Antibody Fv variants against a Corynebacterium double-stranded beta-helix domain

The starting design was an antibody Fv modelled against the loops and adjoining strands of a double-stranded beta-helix domain from Corynebacterium. All structures and effects on binding described here were computed, not measured.

Target: MTERSTAQHTFIPDLTSPKDVEGGRAVPQVKVEANVDGARVVRIAFQPGDVFADHKAPKPILVMGQLGRIEFTVWPGSEAEGTPEIVELTPGTAIHVPAHQLHALRSLGDAPAAATLILLTGE

Starting design: VH: DVQLQESGPGLVKPSQSLSLTCTVTGYSIKDYDHLNWIRQFPGNKLEWMGYIYFKNKTYYNPSLKSRISITRDTSKNQFFLQLNSVTTEDTATYYCAILLGARRYWGQGTLVTVSA VL: DIVLTQSPTIMSVSPGEKVTLTCSASSSVVPYYVYWYQQKPGSSPKVWIYSASYLASGVPARFSGSGSGTSYSLTISSMEAEDAASYFCLQIEQLPPTFGGGTKLELK

Structure prediction before any mutation:
């Protein structure tokens, strides 16, 4: 979605939807579900063994567990240096990551997993 | 620093098997790392061949599936390529690679010539 | 397979000129999973731009990347002699991962 809704509200269905496995994807499915005031809502969906390899975001993010179990790794800075912290995301948990701080996600266990990433654009 | 080094015969005869070893130093291979083989043909075309990762699961390029095997030995910090029934069309520079998110590690490449 | 088409195959550019290299995908790819590699003769490919728009460490600021869906580009704002190389796009969203055919960028 490249434009905001002209309505006063935006409904975002199916944030727990599992990864579309057609096409044999080896990486998590990443889909922008909405762009709203001050936030971009992104669904990240995993099959067992999927890794969202270490990366950075240009703005702060909130990452919420939505389905299954996800290992979330965050490094102290913008590079893969120092001792990372590791938390488990499940439904009902979240982590905030400042802009440009390096992080990675991987699915745990034998079941599908999903997270919602909210990019805090601050607009 | 992380280094990947390909090793193996540089000349292989048609119908034989090509076998290469990737030796990794400066980094201990993790179960979830994607350990890749990529080749580059004369004329510079790049082809991803396959990888091995989590619980020794493998993914191979369909163009190679019946001929390719990738394995690893984490106790030696190595992974391996076998390509069976080679032809002169398999002449290429072979690279091993590890994907670590924003960091991508590639070997120097080794030329394998398939010639009678 | 997702086919990545790069055009032109060879481009000759004078120093200081703006360069735009294109990569066209046969089906849509999420920008996060699009990469650009630079390769000079005798060397392995080096990641140059990751996730469509992020410069790899050590890449000069004159480089930029953009795109979404089926259309991606790498831009050099002002051509330098050291930028002469082959450039490849890569998608890793769907198996098999696939490379574009490359563009060889030459200095006039």
């Amino acid at each position: 979605m490249t434009e905001r809704s002209t309505a006063q509200h935006t409904f975002i269905p199916d944030l727990t939807s599992p990864k579309d496995v057609e096409g044999g994807r080896a990486v998590p499915q990443v889909k922008v579900e909405a762009n709203v005031d001050g936030a971009r809502v992104v669904r990240i969906a995993f099959q067992p063994g999927d890794v969202f390899a270490d990366h950075k975001a240009p703005k702060p993010i909130l990452v919420m567990g939505q389905l299954g179990r996800i290992e979330f790794t965050v490094w102290p800075g913008s590079e893969a240096e120092g001792t990372p912290e590791i938390v488990e995301l499940t439904p009902g948990t979240a982590i905030h990551v400042p802009a440009h701080q390096l992080h990675a996600l991987r699915s745990l266990g034998d079941a599908p997993a999903a997270a919602t990433l909210i990019l805090l654009t601050g607009e | 620093d992380v280094q990947l080094q390909e090793s193996g015969p540089g000349l292989v005869k048609p119908s034989q098997s090509l076998s290469l070893t990737c030796t990794v130093t400066g980094y201990s291979i993790k179960d979830y790392d994607h350990l890749n083989w990529i080749r580059q043909f004369p004329g510079n075309k790049l082809e991803w061949m396959g990888y091995i990762y989590f619980k020794n699961k493998t993914y191979y390029n369909p163009s190679l599936k019946s001929r390719i095997s990738i394995t690893r030995d984490t106790s030696k910090n190595q992974f391996f390529l076998q390509l069976n029934s080679v032809t002169t069309e398999d002449t290429a520079t072979y690279y091993c690679a590890i994907l670590l998110g924003a960091r991508r590690y590639w070997g120097q490449g080794t030329l394998v010539t398939v010639s009678a | 397979d997702i086919v990545l088409t790069q055009s032109p195959t060879i481009m000759s550019v004078s120093p200081g000129e703006k360069v735009t290299l294109t990569c066209s995908a046969s089906s849509s790819v999420v920008p996060y999973y699009v990469y650009w590699y630079q390769q000079k003769p005798g060397s392995s490919p080096k990641v140059w731009i990751y996730s469509a728009s992020y410069l790899a460490s050590g890449v000069p600021a004159r480089f930029s990347g953009s795109g979404s869906g089926t259309s991606y580009s790498l831009t050099i704002s002002s051509m330098e002699a050291e930028d002469a190389a082959s450039y490849f796009c890569l998608q890793i969203e769907q198996l098999p991962p696939t490379f574009g055919g490359g563009t060889k960028l030459e200095l006039k």

Heavy chain (HC) and light chain (LC) residues are numbered sequentially along each chain. LC Val30, Tyr32 and Tyr33 covered target Val27, Val30, Phe52 and His55. The target's Gly24–Ala26 loop met LC Leu95 and HC Tyr51, with LC Glu93 salt-bridged to target Arg25. HC Tyr32 lay against target Arg106, HC Tyr53 and Phe54 against target Gly49, and HC Lys55 paired with target Asp110. Each variant was made from the best design so far, the incumbent.

1. HC Y32F and LC Y33W were made together. In CDR-H1, Tyr32 had rested on target Arg106. In CDR-L1, Tyr33 had covered target Val27, Val30 and Phe52 and hydrogen-bonded to the Pro28 backbone. The pair was expected to weaken binding. No reliable pose emerged. The bulky indole may have fitted poorly, but the two edits could not be separated.

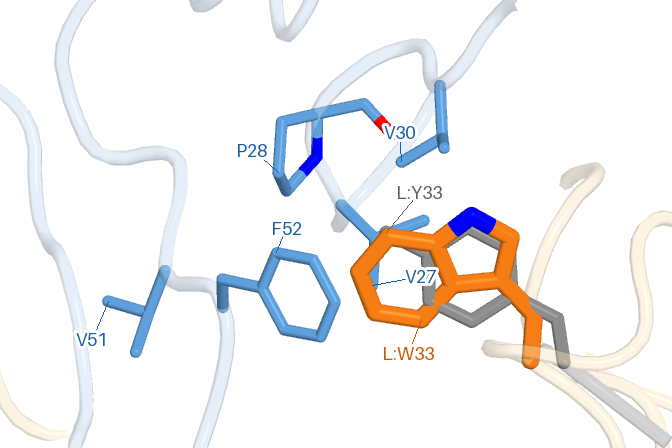
LC Y33W near target Val27, Pro28, Val30 and Phe52, with the old side chain gray, the new one orange and the target blue. Throughout, dashed lines are the polar contacts of just the one model drawn; the text counts only contacts that most of the models share.

2. LC I92V shortened a CDR-L3 residue that only grazed target Val27. For this variant, binding probably deteriorated. Its placement on the target was uncertain, and so slight a contact hardly explained the loss.

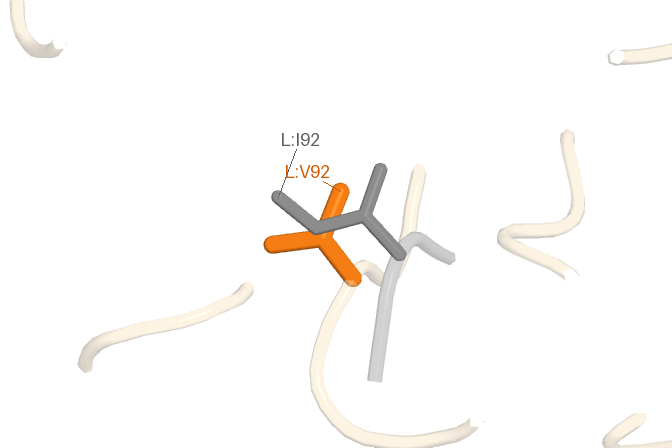
LC I92V, with no target residue close enough to be drawn.

3. LC L95N replaced a CDR-L3 leucine lying against target Gly24 and Ala26. The modelled variant seemed to bind far more strongly than the incumbent, and replaced it. Asn95 hydrogen-bonded to the target's Gly24 backbone, made a backbone-to-backbone bond with Gly23 and leaned on Arg25. HC His34 and Tyr51 gained contacts with this loop, while LC Glu93 lost its salt bridge. A glycine-rich loop exposes backbone polar groups, which probably suited an amide better than a hydrocarbon.

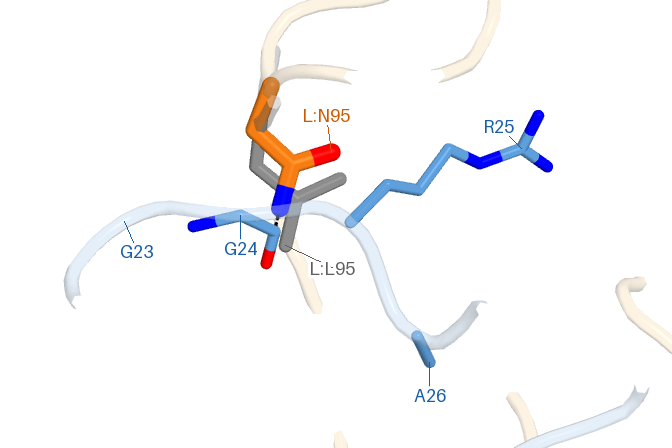
LC L95N beside target Gly23, Gly24, Arg25 and Ala26.

4. LC Y33L put a branched aliphatic side chain where the ring had met target Val27, Pro28, Val30 and Phe52. The edit was expected to weaken binding greatly. The complex could not be modelled with confidence. Hydrophobicity alone was apparently not enough, perhaps because leucine lacks the ring's reach and flat face.

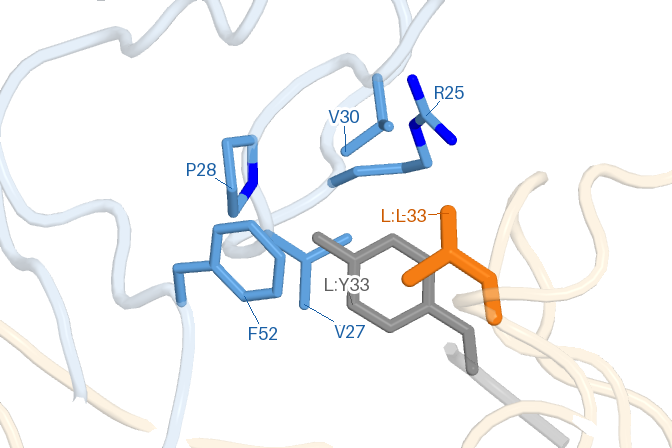
LC Y33L with target Val27, Pro28, Val30 and Phe52.

5. HC A102S was combined with LC Y33H. Ala102, in CDR-H3, had brushed target Asp54, and Tyr33 had occupied the patch around target Phe52. Predicted binding deteriorated sharply, and no dependable pose was found. A smaller, polar ring may have suited that nonpolar patch poorly, although the serine could also have contributed.

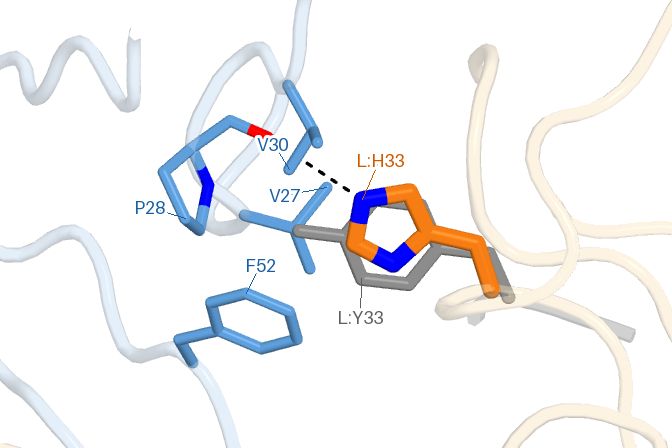
LC Y33H with target Val27, Pro28, Val30 and Phe52.

6. LC Y50D changed a framework tyrosine resting on target His55. The variant seemed, by prediction, to bind about as strongly as the incumbent, which stayed. Asp50 held no lasting target contact. The LC Glu93 salt bridge returned, LC Ile92 reached target Val27 and LC Asn95 gained a backbone-to-backbone bond with target Gly24, while HC His34 and Tyr51 lost their recent gains. The tyrosine's contact was apparently dispensable, or offset by these shifts.

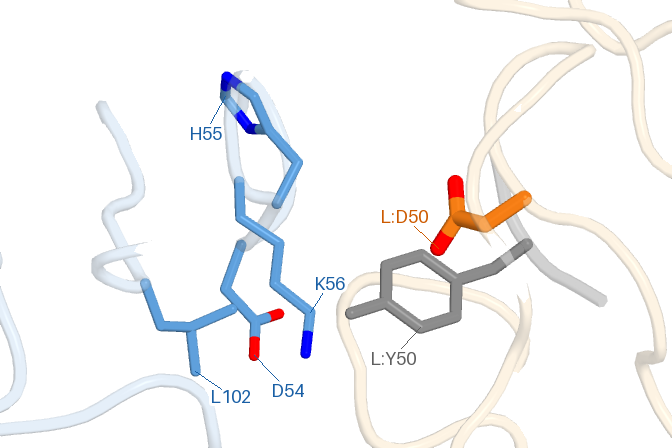
LC Y50D near target Asp54, His55, Lys56 and Leu102.

7. HC A102P and LC P97F altered both third CDRs. Ala102 had only skimmed target Asp54, and Pro97 had lain against target Arg25. Together they were expected to improve binding, and both were carried forward. Pro102 pressed against target Asp54 and Phe97 against target Ala26. LC Glu93 regained its salt bridge and LC Asn95 added a backbone-to-backbone bond with target Gly24, while HC His34 and Tyr51 gave up contacts with that loop. Proline may have stiffened CDR-H3, and phenylalanine may have filled space, but neither was tested alone.

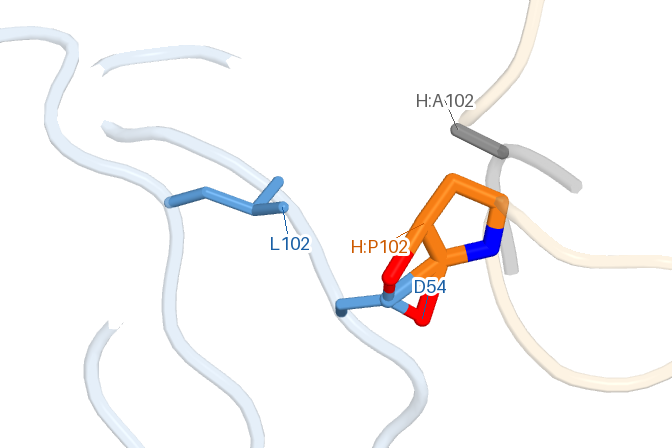
HC A102P beside target Asp54 and Leu102.

8. LC Y33D placed a short acid where tyrosine had covered target Val27, Val30 and Phe52. For this variant, predicted binding deteriorated severely. No trustworthy pose was obtained. Burying a carboxylate against nonpolar residues is costly, which probably compounded the loss of the ring.

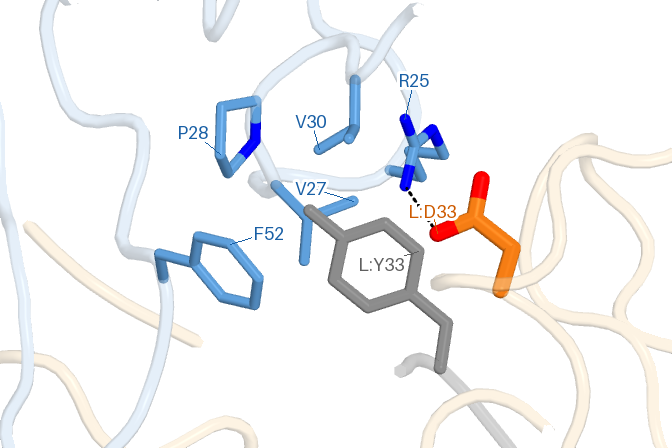
LC Y33D with target Arg25, Val27, Pro28, Val30 and Phe52.

9. HC Y32L replaced the ring lying on target Arg106. The modelled variant seemed to bind far less strongly than the incumbent. Leu32 still touched the arginine, but HC Phe54 lost contact with target Gly49. An aromatic face can stack with a guanidinium group as leucine cannot, and the tyrosine may also have supported CDR-H2.

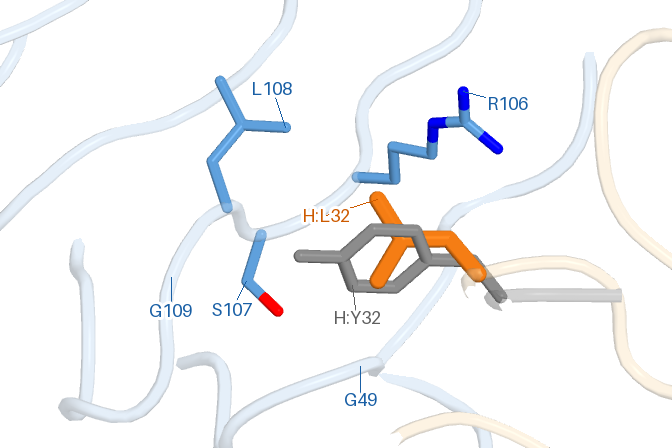
HC Y32L near target Gly49, Arg106 and Leu108.

10. HC Y32K exchanged the same tyrosine, beside target Arg106, for a flexible cation. The edit was expected to weaken binding greatly. The Fv had no well-defined pose. Lysine removed the ring and probably added repulsion from the arginine.

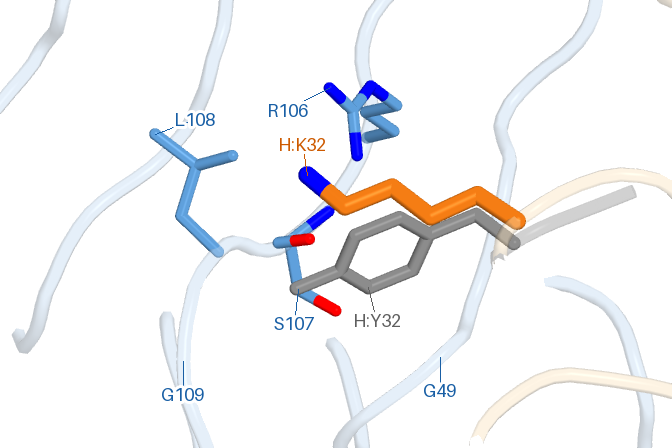
HC Y32K, overlaid on the earlier design's pose, near target Gly49, Arg106 and Leu108.

11. LC Y32H changed the CDR-L1 tyrosine that touched target Val30, Phe52 and His55. For this variant, binding probably persisted about unchanged, and the incumbent was kept. His32 retained target Phe52 and His55, LC Val30 picked up target Val30, and HC His34 reached target Ala26. A smaller ring apparently sufficed here.

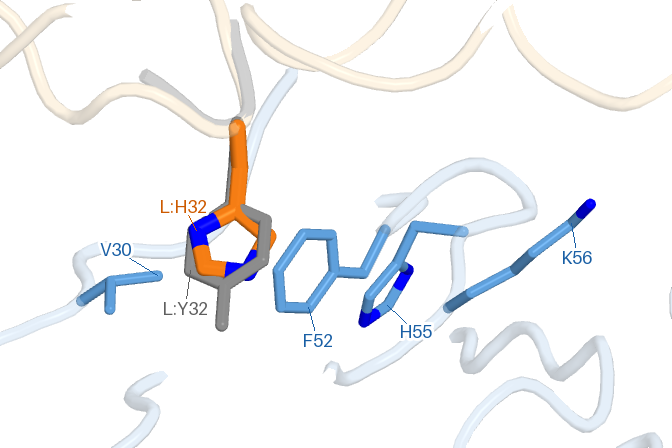
LC Y32H with target Val30, Phe52, His55 and Lys56.

12. LC S51G removed a CDR-L2 side chain in marginal contact with target His55. The variant seemed, by prediction, to bind less strongly than the incumbent. Gly51 made no persistent contact. So little was lost that contacts gave no clear explanation, though glycine may have loosened the loop.

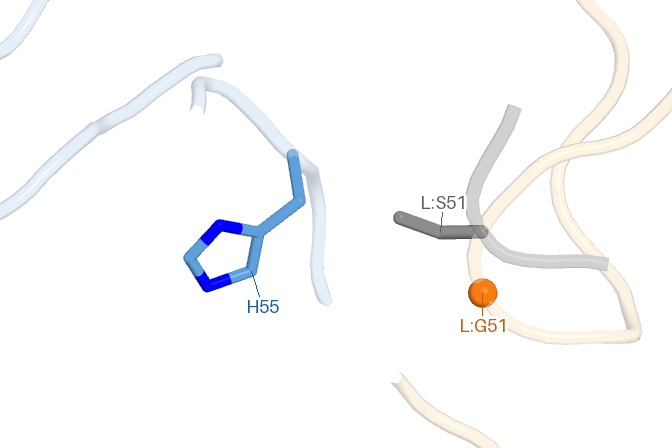
LC S51G near target His55.

13. HC F54M and LC Y32N replaced two rings. Phe54, in CDR-H2, had rested on target Pro48 and Gly49, and Tyr32 on target Val30, Phe52 and His55. The pair was expected to weaken binding greatly. No credible pose remained. Either site may have needed a flat side chain, but the loss could not be assigned to one edit.

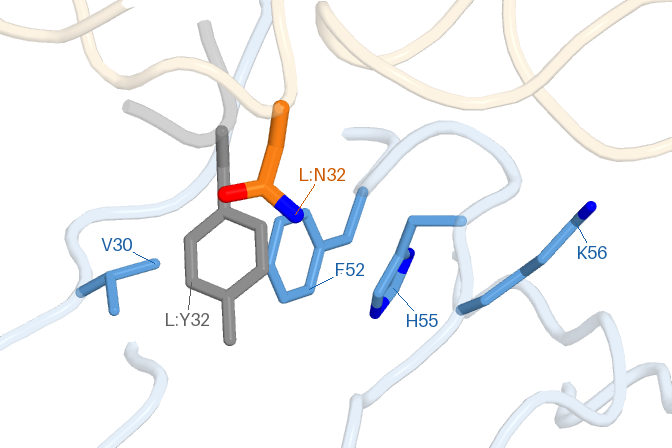
LC Y32N with target Val30, Phe52, His55 and Lys56.

14. LC Y33K set a long, basic side chain where the ring had met target Val27, Pro28, Val30 and Phe52. Predicted binding deteriorated steeply, and the pose was unresolved. As with aspartate, a charge probably sat badly on this nonpolar surface.

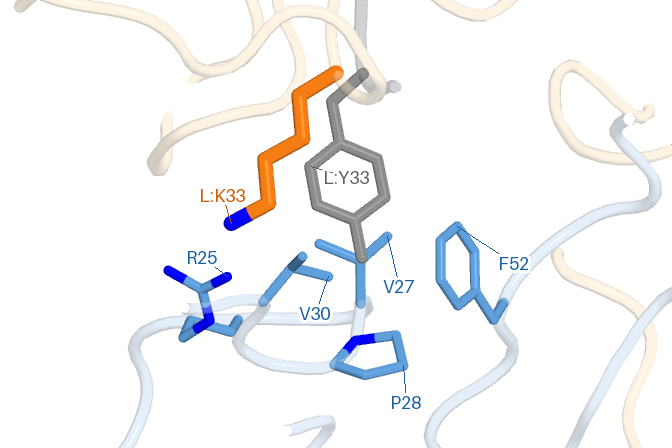
LC Y33K, overlaid on the earlier design's pose, with target Val27, Pro28, Val30 and Phe52.

15. HC L100F enlarged a CDR-H3 residue that lightly touched target Val27, Val51 and Ala53. The modelled variant seemed to bind about as strongly as the incumbent, and was not adopted. Phe100 lay against target Ala26, Val27 and Ala53, while LC Val30 and Tyr33 gained packing on target Val30 and Pro28, respectively. There was apparently room for the ring, but why the added contact brought no benefit was unclear.

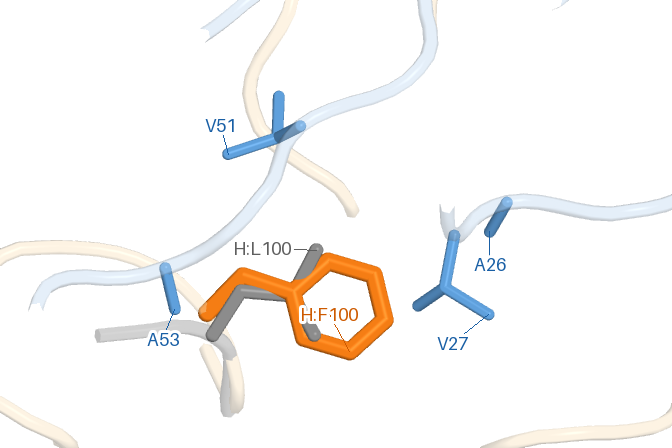
HC L100F with target Ala26, Val27, Val51 and Ala53.

16. LC Y33F removed the hydroxyl from the tyrosine that covered target Val27, Val30 and Phe52 and bonded to the Pro28 backbone. The edit was expected to improve binding, and it was kept. Phe33 preserved the packing without the hydrogen bond. HC His34, LC Val30 and LC Ile92 gained contacts with target Ala26, Val30 and Val27, respectively, while LC Asn95 lost its backbone-to-backbone bond with target Gly24. The six-membered ring was probably what mattered, and the hydroxyl's bond may not have repaid the cost of shedding water.

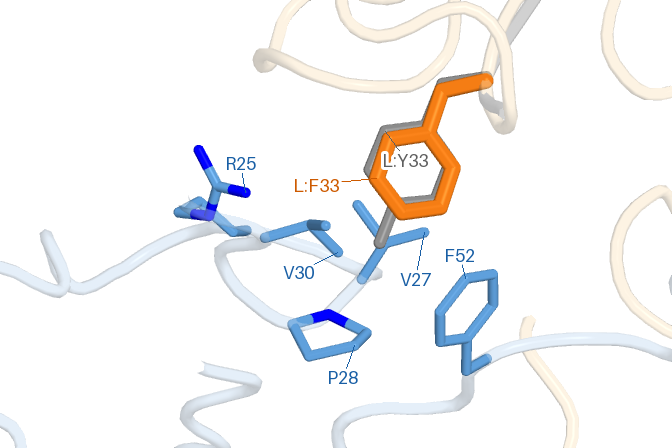
LC Y33F with target Val27, Pro28, Val30 and Phe52.

Variant 16 was the best design overall, carrying HC A102P and LC Y33F, L95N and P97F. It was predicted to bind far better than the start, with a confidently modelled interface. In that model, HC Pro102 lay against target Trp75, HC Arg104 formed a salt bridge with target Asp54, and LC Glu93 held target Arg25 through a backbone hydrogen bond.

Final design: VH: DVQLQESGPGLVKPSQSLSLTCTVTGYSIKDYDHLNWIRQFPGNKLEWMGYIYFKNKTYYNPSLKSRISITRDTSKNQFFLQLNSVTTEDTATYYCAILLGPRRYWGQGTLVTVSA VL: DIVLTQSPTIMSVSPGEKVTLTCSASSSVVPYFVYWYQQKPGSSPKVWIYSASYLASGVPARFSGSGSGTSYSLTISSMEAEDAASYFCLQIEQNPFTFGGGTKLELK

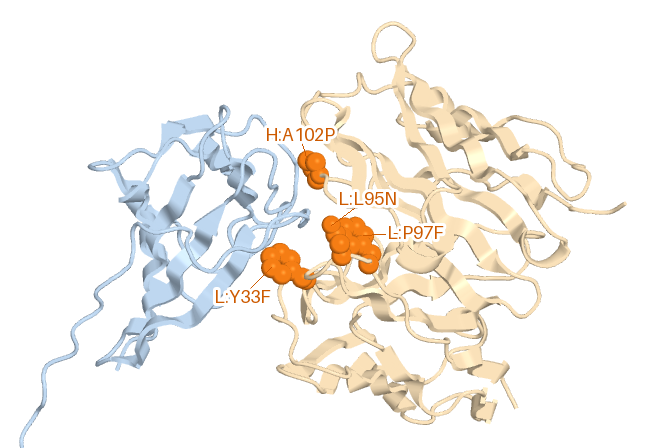
The final complex, with the target pale blue, the binder pale orange and the side chains that differ from the start as orange spheres.

For this target, the predictions favored a six-membered aromatic ring at LC 33, best as phenylalanine, on the nonpolar patch of target Val27, Val30 and Phe52. They favored asparagine over leucine at LC 95, facing the exposed backbone around target Gly24, and tyrosine at HC 32 against target Arg106. HC Pro102 and LC Phe97 were favored as a pair. LC 32 accepted tyrosine or histidine beside target Phe52 and His55, and LC 50 and HC 100 each tolerated the change tried. The HC Lys55 salt bridge to target Asp110 was present at both start and finish, but was never tested.

The predictions argued against leucine or a charge at LC 33, leucine or lysine at HC 32, and replacing the rings at HC 54 and LC 32 together. They also disfavored trimming LC Ile92 or Ser51, however minor their contacts looked.